Designing a minibinder against a Galdieria cytoplasmic protein

The target was a cytoplasmic protein from Galdieria, possibly a single domain of it.

Target sequence: MSQSDLILNIRLIKSFEYRNIKYLLLKNVSPSTTGKELKELIDNKIRSQPNLASFLNCAFDTIKVYTLSDQSFKDQSLVINFDHEDWIIGDSETLESKGVSNGAEISYFNMEQYQNFKKNPVTKW

Starting minibinder, 67 residues: GYYDMPPDDFIILVMKNTKTPEEGLKYLRVFLRELLRRGDIDKAREAVEDMPDPFVKRELLKILEQQ

Computed backbone of the complex, before any changes:
Amino acid sequence: MSQSDLILNIRLIKSFEYRNIKYLLLKNVSPSTTGKELKELIDNKIRSQPNLASFLNCAFDTIKVYTLSDQSFKDQSLVINFDHEDWIIGDSETLESKGVSNGAEISYFNMEQYQNFKKNPVTKW
Amino acid sequence: GYYDMPPDDFIILVMKNTKTPEEGLKYLRVFLRELLRRGDIDKAREAVEDMPDPFVKRELLKILEQQ
């Protein structure tokens, strides 16, 4: 593994209100990777894992940092942090420009679902 | 039927049609026991792993451990 490369924990969010989240580990990710390139890497990884086939139909379009590094405290009860809208990674923005470092957790989800949940952020059950 | 559905999708279906974890657990126990009866151990384990509610997950795990 390159000294500069990142290990990222990807949170694939099929549903916010039903907390349907599966985790995917990416290794050897360059800090200069853009949001567009990261989405392509994640999509390719999903295709290669048969247990994630149903996640290909989720219309994922948005990546947002959940934690910046493996040293960040995280609240396991949060589906997603509504604060930090600047943690959404644009297609042309690099991971390093957003402060992403090794062991970061990054959510991948559908923006429309995110906005709908934000309006009434009550999880089922 | 329902037993051919991916476990995470079935969990969502149950959560959509029930109001409490206790109510949902009734359907999830039936689902898990039938998967086990059919010998679909991998899908049964996936169902427990996919359960977001910690109370329901622990109850389903008890069933899996009775194998």
């Amino acid at each position: 593994m390159s000294q500069s490369d990142l290990i990222l924990n990807i949170r694939l969010i099929k549903s916010f209100e039903y907390r349907n989240i599966k985790y995917l580990l990416l290794k050897n990710v360059s800090p200069s990777t853009t949001g567009k390139e990261l989405k392509e890497l994640i999509d390719n990884k999903i295709r290669s894992q048969p247990n994630l086939a149903s996640f290909l139909n989720c219309a994922f379009d948005t990546i947002k940092v959940y934690t910046l590094s493996d040293q960040s405290f995280k609240d396991q009860s949060l589906v997603i942090n509504f604060d930090h809208e600047d943690w959404i990674i644009g297609d042309s923005e690099t991971l390093e420009s957003k402060g992403v470092s090794n062991g970061a957790e990054i959510s991948y989800f559908n923006m429309e679902q995110y906005q709908n949940f934000k309006k009434n952020p009550v999880t089922k059950w | 039927g329902y037993y051919d559905m991916p476990p995470d999708d079935f969990i969502i279906l149950v959560m959509k049609n029930t109001k409490t974890p206790e109510e949902g657990l009734k359907y999830l126990r039936v689902f898990l026991r039938e998967l086990l009866r059919r010998g679909d151990i991998d899908k049964a384990r996936e169902a427990v792993e996919d359960m977001p509610d910690p109370f329901v997950k622990r109850e389903l795990l008890k069933i899996l451990e009775q194998q």

The site on the target combined basic and polar strand residues (K14, R19, N20, K22), aromatic loop residues (Y18 and the terminal W125, next to K124), and a helical patch around S54. The starting binder laid its first helix across K14, N20 and Y18, faced K22 with acids from its third helix, and surrounded W125 with mostly nonpolar residues.

All structures and outcomes here are predictions, with no measurements behind them. Each step made several substitutions in the binder, starting from the best design so far, called the incumbent.

1. The first step was D9→E + K19→Y + L28→Q + D50→K. Binder D9 and D50 had formed salt bridges with target K14 and K22, respectively, while K19 and L28 grazed target W125. The resulting complex was predicted to be far looser than the starting one. The binder could not be placed reliably, leaving its contacts unknown, but a lysine facing target K22 may have turned attraction into repulsion.

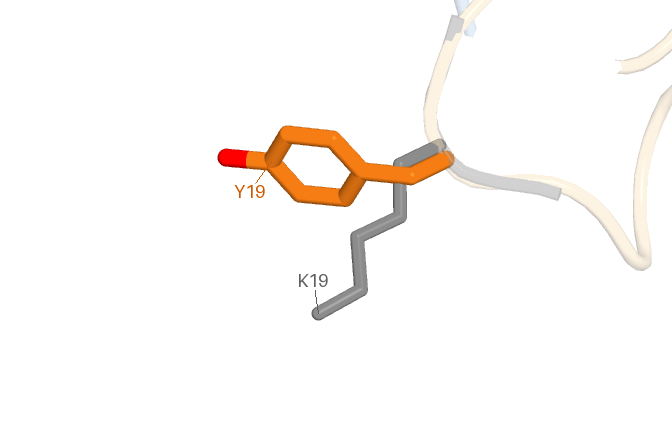
K19→Y overlaid on the earlier pose, with the old side chain gray and the new orange; target residues, blue in close-ups, are too distant to appear. These views use one predicted model apiece and draw its polar contacts as dashes; the description keeps to bonds found in a majority of the models.

2. D8→T + D9→Y changed neighboring acids in the first helix. Both had paired with target K14, and D8 had also hydrogen-bonded to target N20. Introducing them was predicted to lower binding sharply. No dependable arrangement emerged, plausibly because K14 had lost its charge partners.

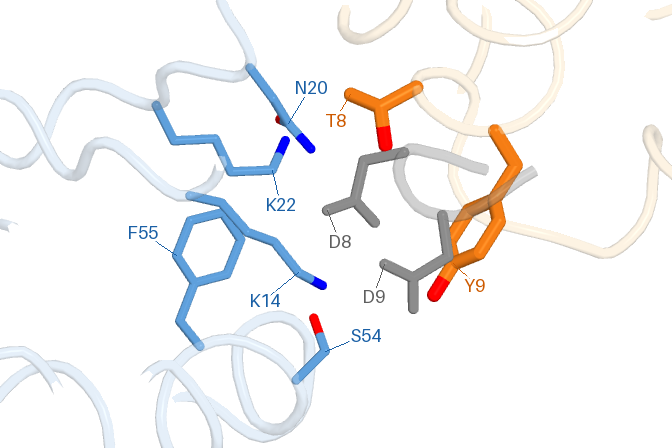
D8→T and D9→Y with target K14, N20, K22, S54 and F55.

3. D9→W + E46→Y + M51→V + P52→W replaced residues that had met target K14, K22, W125 and R19, respectively. In the model, the set seemed highly unfavorable to binding. The binder's position was uncertain; trading salt bridges for bulky rings was one possible cause.

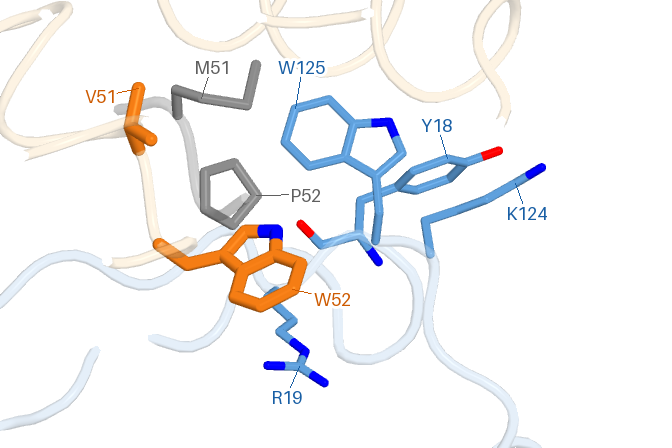
P52→W and M51→V with target Y18, R19, K124 and W125.

4. Next came D9→N + G24→A + L28→E + M51→R. Binder D9 had paired with target K14, M51 had rested against target W125, and G24 and L28 had brushed that tryptophan. The modelled complex was likely much looser than the incumbent's, and its geometry was unresolved. Neutralizing an acid while putting charges beside an aromatic ring could have disturbed both patches.

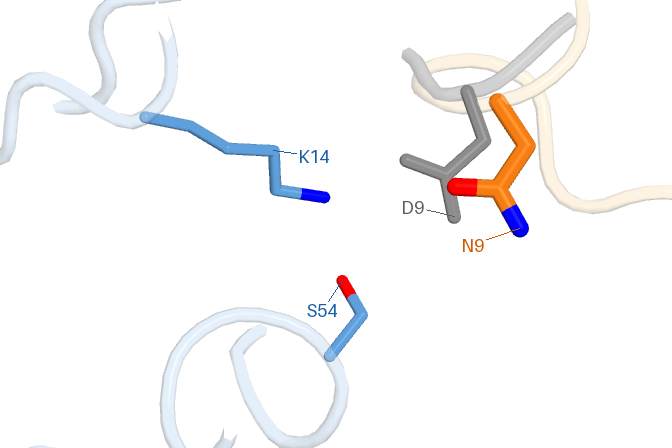
D9→N overlaid on the earlier pose, with target K14 and S54.

5. D9→E + I12→E + N17→H all fell in the first helix. D9 had paired with target K14, I12 had leaned on target Y18 and N20, and N17 had no lasting contact. Introducing them was predicted to raise binding, and this variant became the incumbent. E9 kept the salt bridge and reached target S54, while E12 stayed against Y18 and gained a hydrogen bond to N20. H17 remained unengaged. Glutamate probably suited this surface because its methylene groups can lie against a ring while its carboxylate reaches a polar partner, though no substitution was tested alone.

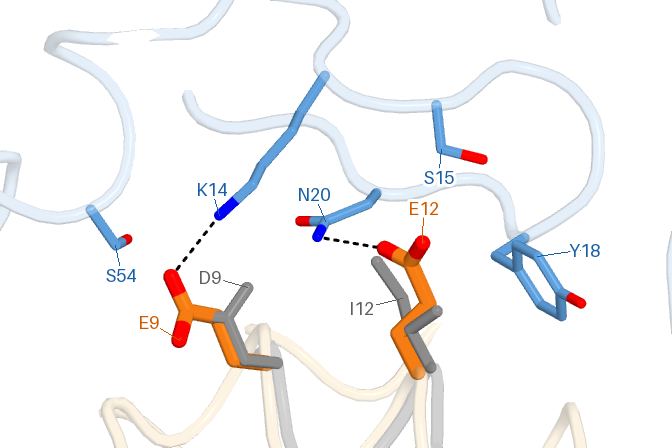
I12→E and D9→E with target K14, S15, Y18, N20 and S54.

6. E9→D + E12→I + T20→S altered the glutamates touching target K14, S54, Y18 and N20, along with a threonine skimming target W125. The combination seemed unfavorable to predicted binding. Position 9 lost S54 and position 12 lost its hydrogen bond, while S20 behaved like the threonine. This suggested that the glutamates, jointly, had mattered in step 5.

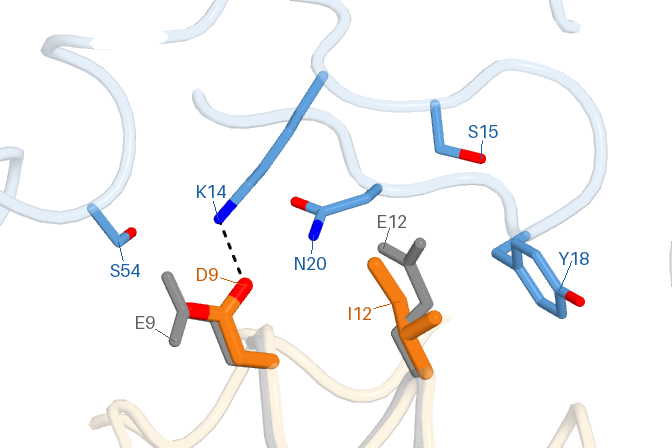
E12→I and E9→D with target K14, S15, Y18, N20 and S54.

7. In E9→D + L28→F, the outgoing glutamate had touched target K14 and S54, and the leucine had only just reached target W125. The complex was expected to be looser than the incumbent's. D9 kept the salt bridge but not S54, and F28 settled against W125 as binder M51 lost contact with it. Either the shorter acid or this exchange could have been responsible.

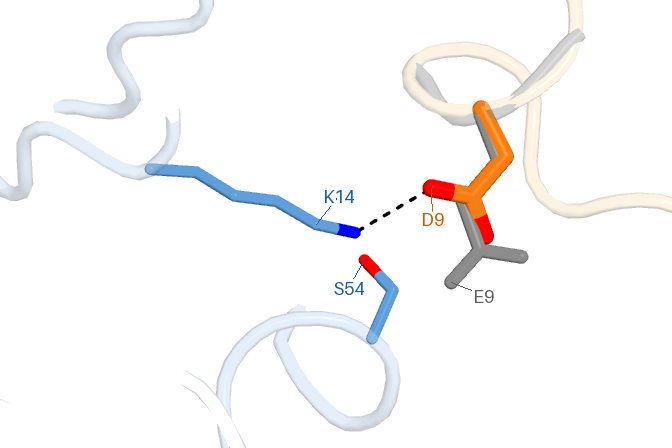
E9→D with target K14 and S54.

8. E12→D + D50→L changed the residue spanning target Y18 and N20 and an acid paired with target K22. Introducing the pair was predicted to lower binding greatly. D12 retained the Y18 contact and the N20 hydrogen bond, whereas L50 merely lay against K22. The lost salt bridge was the more visible explanation, although shortening residue 12 may have contributed.

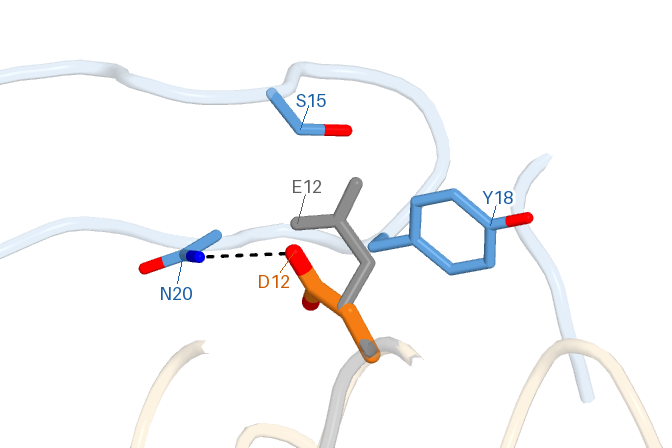
E12→D with target S15, Y18 and N20.

9. P6→S + M15→Y + E46→Q + P52→E ranged across the interface. P6 had touched target S54, M15 had nestled among target Y18, K124 and W125, E46 had paired with target K22, and P52 had met target R19. By computation, the set seemed strongly unfavorable to binding. No trustworthy placement was found; crowding at position 15 and the loss of charge at 46 were possible reasons.

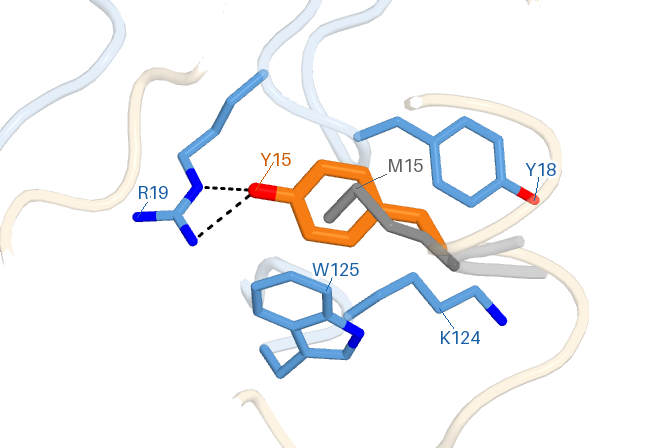
M15→Y with target Y18, R19, K124 and W125.

10. E12→D + M15→N + K16→Y + E46→D reworked the first-helix residues around target Y18, plus a partner of target K22. The complex was predicted to be far looser than the incumbent's. Its contacts could not be established, but the shorter side chains at 12, 15 and 46 may have fitted the surface poorly.

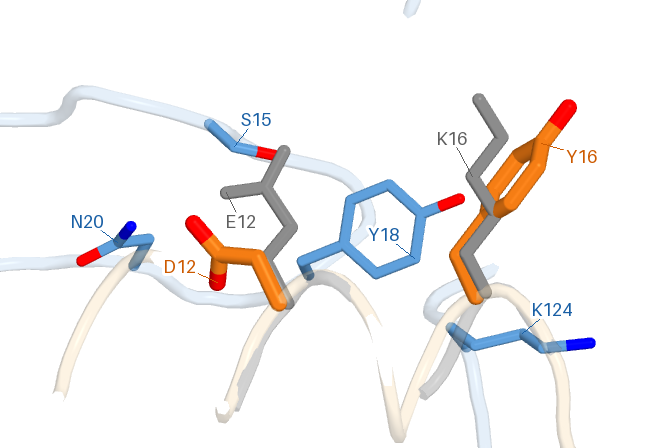
E12→D and K16→Y overlaid on the earlier pose, with target S15, Y18, N20 and K124.

11. P6→Y + M51→V replaced loop residues that had rested on target S54 and W125, respectively. Introducing them was expected to raise binding, and both were carried forward. Y6 covered target A53 as well as S54, binder E12 fitted more closely against target N20, and V51 made no persistent contact. The tyrosine's broad ring may have outweighed the lost methionine contact, but the two effects were not separated.

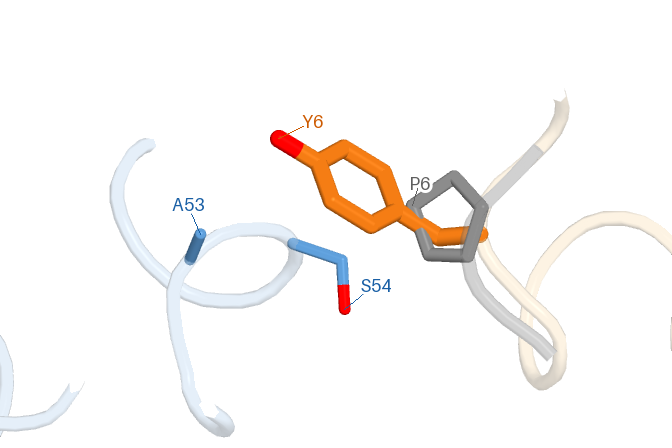
P6→Y with target A53 and S54.

12. M15→R + T20→D changed the methionine among target Y18, K124 and W125 and the threonine at the edge of W125. Placed in the incumbent, they seemed very unfavorable to modelled binding. R15 hydrogen-bonded to the backbones of Y18, K124 and W125 but sat near the positive target R19, and binder E12 lost its close fit against target N20. D20 stayed peripheral. Charge repulsion may have cost more than the hydrogen bonds returned.

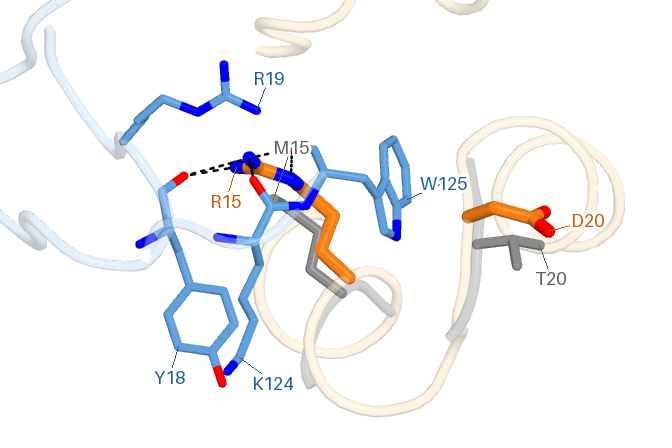
M15→R and T20→D with target Y18, R19, K124 and W125.

13. G1→S + M15→Q + L35→V + D53→E involved the same methionine, an aspartate lying against target W125, and two residues without regular target contact. The complex was predicted to be tighter, and this variant became the incumbent. Q15 kept the methionine's contacts and added a hydrogen bond to the backbone of target Y18. E53 stayed on W125, binder V14 regained contact there, and S1 and V35 remained unengaged. Glutamine plausibly helped by offering a donor without arginine's charge, although the gain belonged to the whole set.

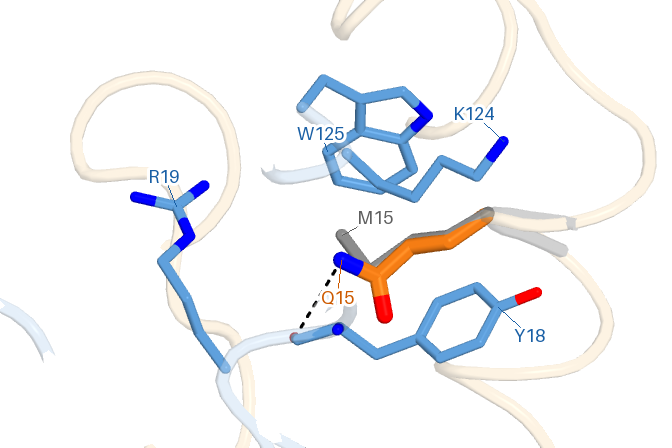
M15→Q with target Y18, R19, K124 and W125.

14. E12→N + Q15→L replaced the residues hydrogen-bonded to target N20 and the target Y18 backbone. Introducing them was predicted to lower binding. N12 touched only Y18, L15 filled its place without a hydrogen bond, and binder V14 slipped off target W125. Nonpolar contact apparently did not make up for the missing bonds.

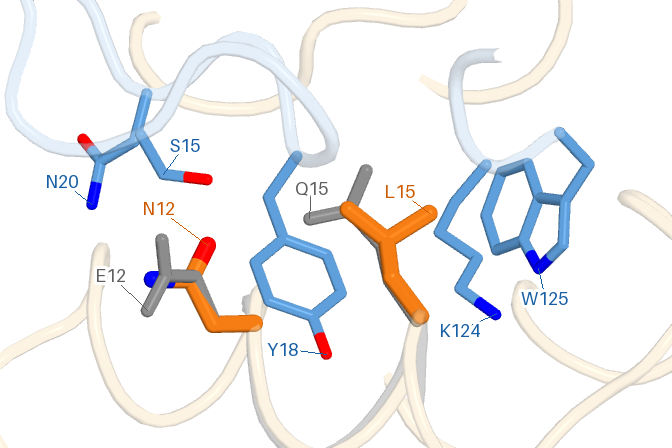
Q15→L and E12→N with target S15, Y18, N20, K124 and W125.

15. E9→Y + G24→L exchanged an acid paired with target K14 and a glycine just within reach of target W125. The pair seemed highly unfavorable to computed binding, and no reliable pose resulted. Tyrosine could not supply the salt bridge, and leucine may have crowded the tryptophan.

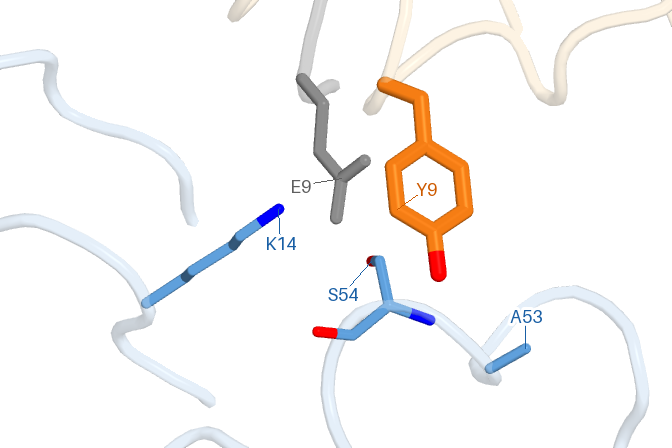
E9→Y with target K14, A53 and S54.

16. In E12→L + K16→T, both outgoing residues had lain against target Y18, and E12 had also engaged target N20. The complex was expected to be much looser than the incumbent's. Both replacements still touched Y18, and binder E9 regained a contact with target S54 that had lapsed, but L12 did not engage N20. That loss probably contributed.

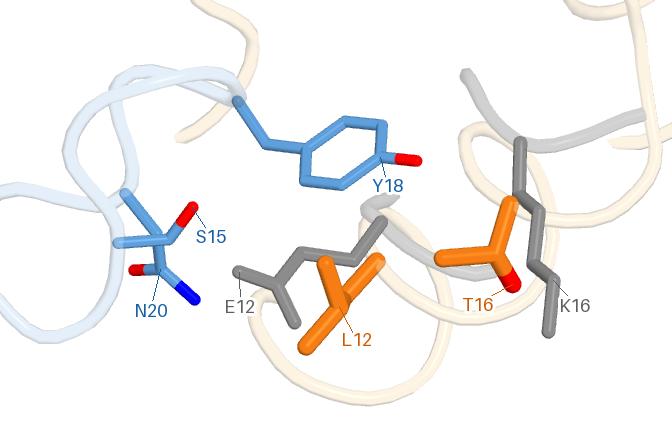
E12→L and K16→T with target S15, Y18 and N20.

17. Y6→I + E12→D + K19→R + E53→F followed. Y6 had covered target A53 and S54, E12 had spanned target Y18 and N20, and E53 and, faintly, K19 had met target W125. Introducing the set was predicted to lower binding steeply. With no credible placement, contacts could not explain the result, although D12 had also appeared in steps 8 and 10.

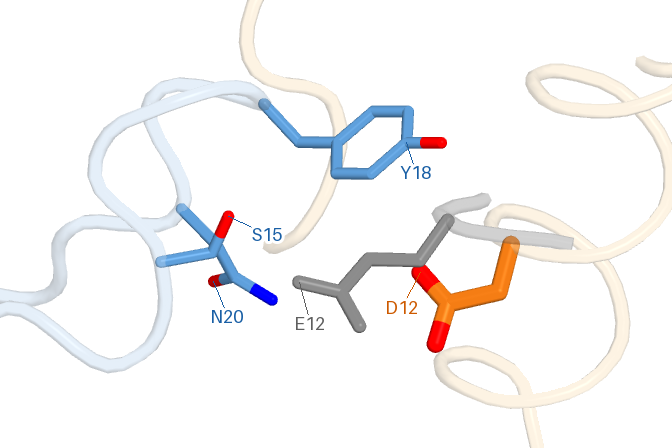
E12→D with target S15, Y18 and N20.

18. E12→Y + G24→S + E53→V changed the partner of target Y18 and N20, along with neighbors of target W125. In the model, they seemed strongly unfavorable to binding. Y12 kept only Y18. S24 and V53 touched W125, but binder V14 and V56 no longer did. Losing N20 and disturbing the tryptophan's pocket were both plausible causes.

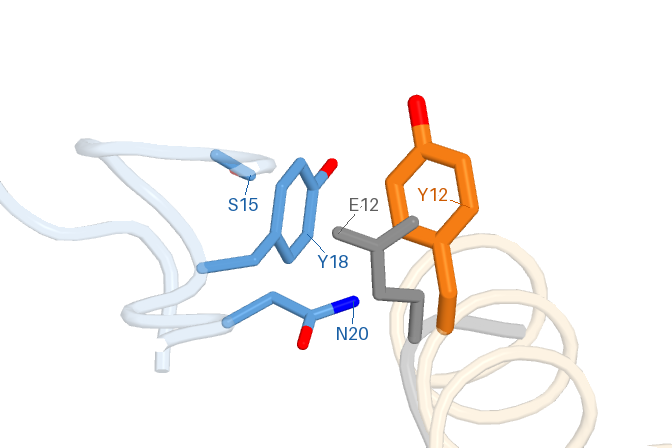
E12→Y with target S15, Y18 and N20.

19. T20→L + E53→R replaced loop residues that had, respectively, grazed and rested on target W125. The complex was predicted to be far looser than the incumbent's. L20 stayed marginal, while R53 kept W125 but approached target R19. Binder E9 lost its salt bridge to target K14 and E12 lost target N20, despite added contacts from E9 to target S54 and P52 to W125. Repulsion from R19 may have shifted the binder.

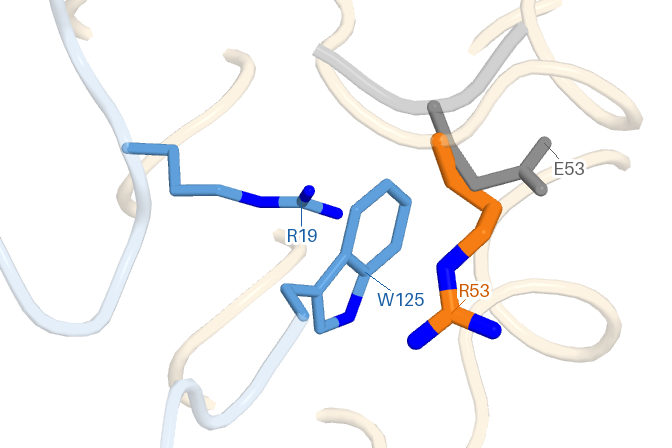
E53→R with target R19 and W125.

The best design overall came from step 13, and its predicted binding was far better than the starting design's. It combined the substitutions from steps 5, 11 and 13: G1→S + P6→Y + D9→E + I12→E + M15→Q + N17→H + L35→V + M51→V + D53→E.

Final sequence: SYYDMYPDEFIELVQKHTKTPEEGLKYLRVFLREVLRRGDIDKAREAVEDVPEPFVKRELLKILEQQ

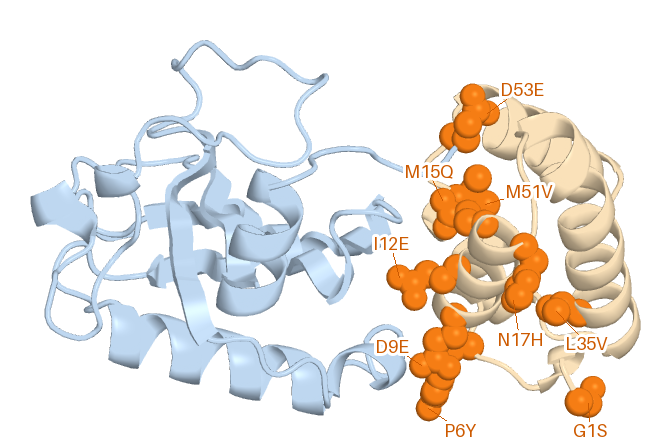
The final complex, with the target pale blue, the binder pale orange, and side chains that differ from the start as orange spheres.

Against this target, the predictions favored acids facing the strand lysines: binder D8 and E9 at target K14, and E46 and D50 at target K22. They also favored long polar side chains that could both lie against the surface and hydrogen-bond, with glutamate at 12 for target Y18 and N20, and neutral glutamine at 15 for the Y18 backbone. Binder K16 flanked Y18, and a tyrosine at 6 suited target A53 and S54. Target W125 was cradled by binder V14, P21, E53 and V56, with a hydrogen bond from T18.

The predictions argued against removing the lysine-facing acids, replacing E12, enlarging G24, or putting a positive charge at binder position 15 or 53, near target R19. Because substitutions always came in groups, each of these preferences remains an inference.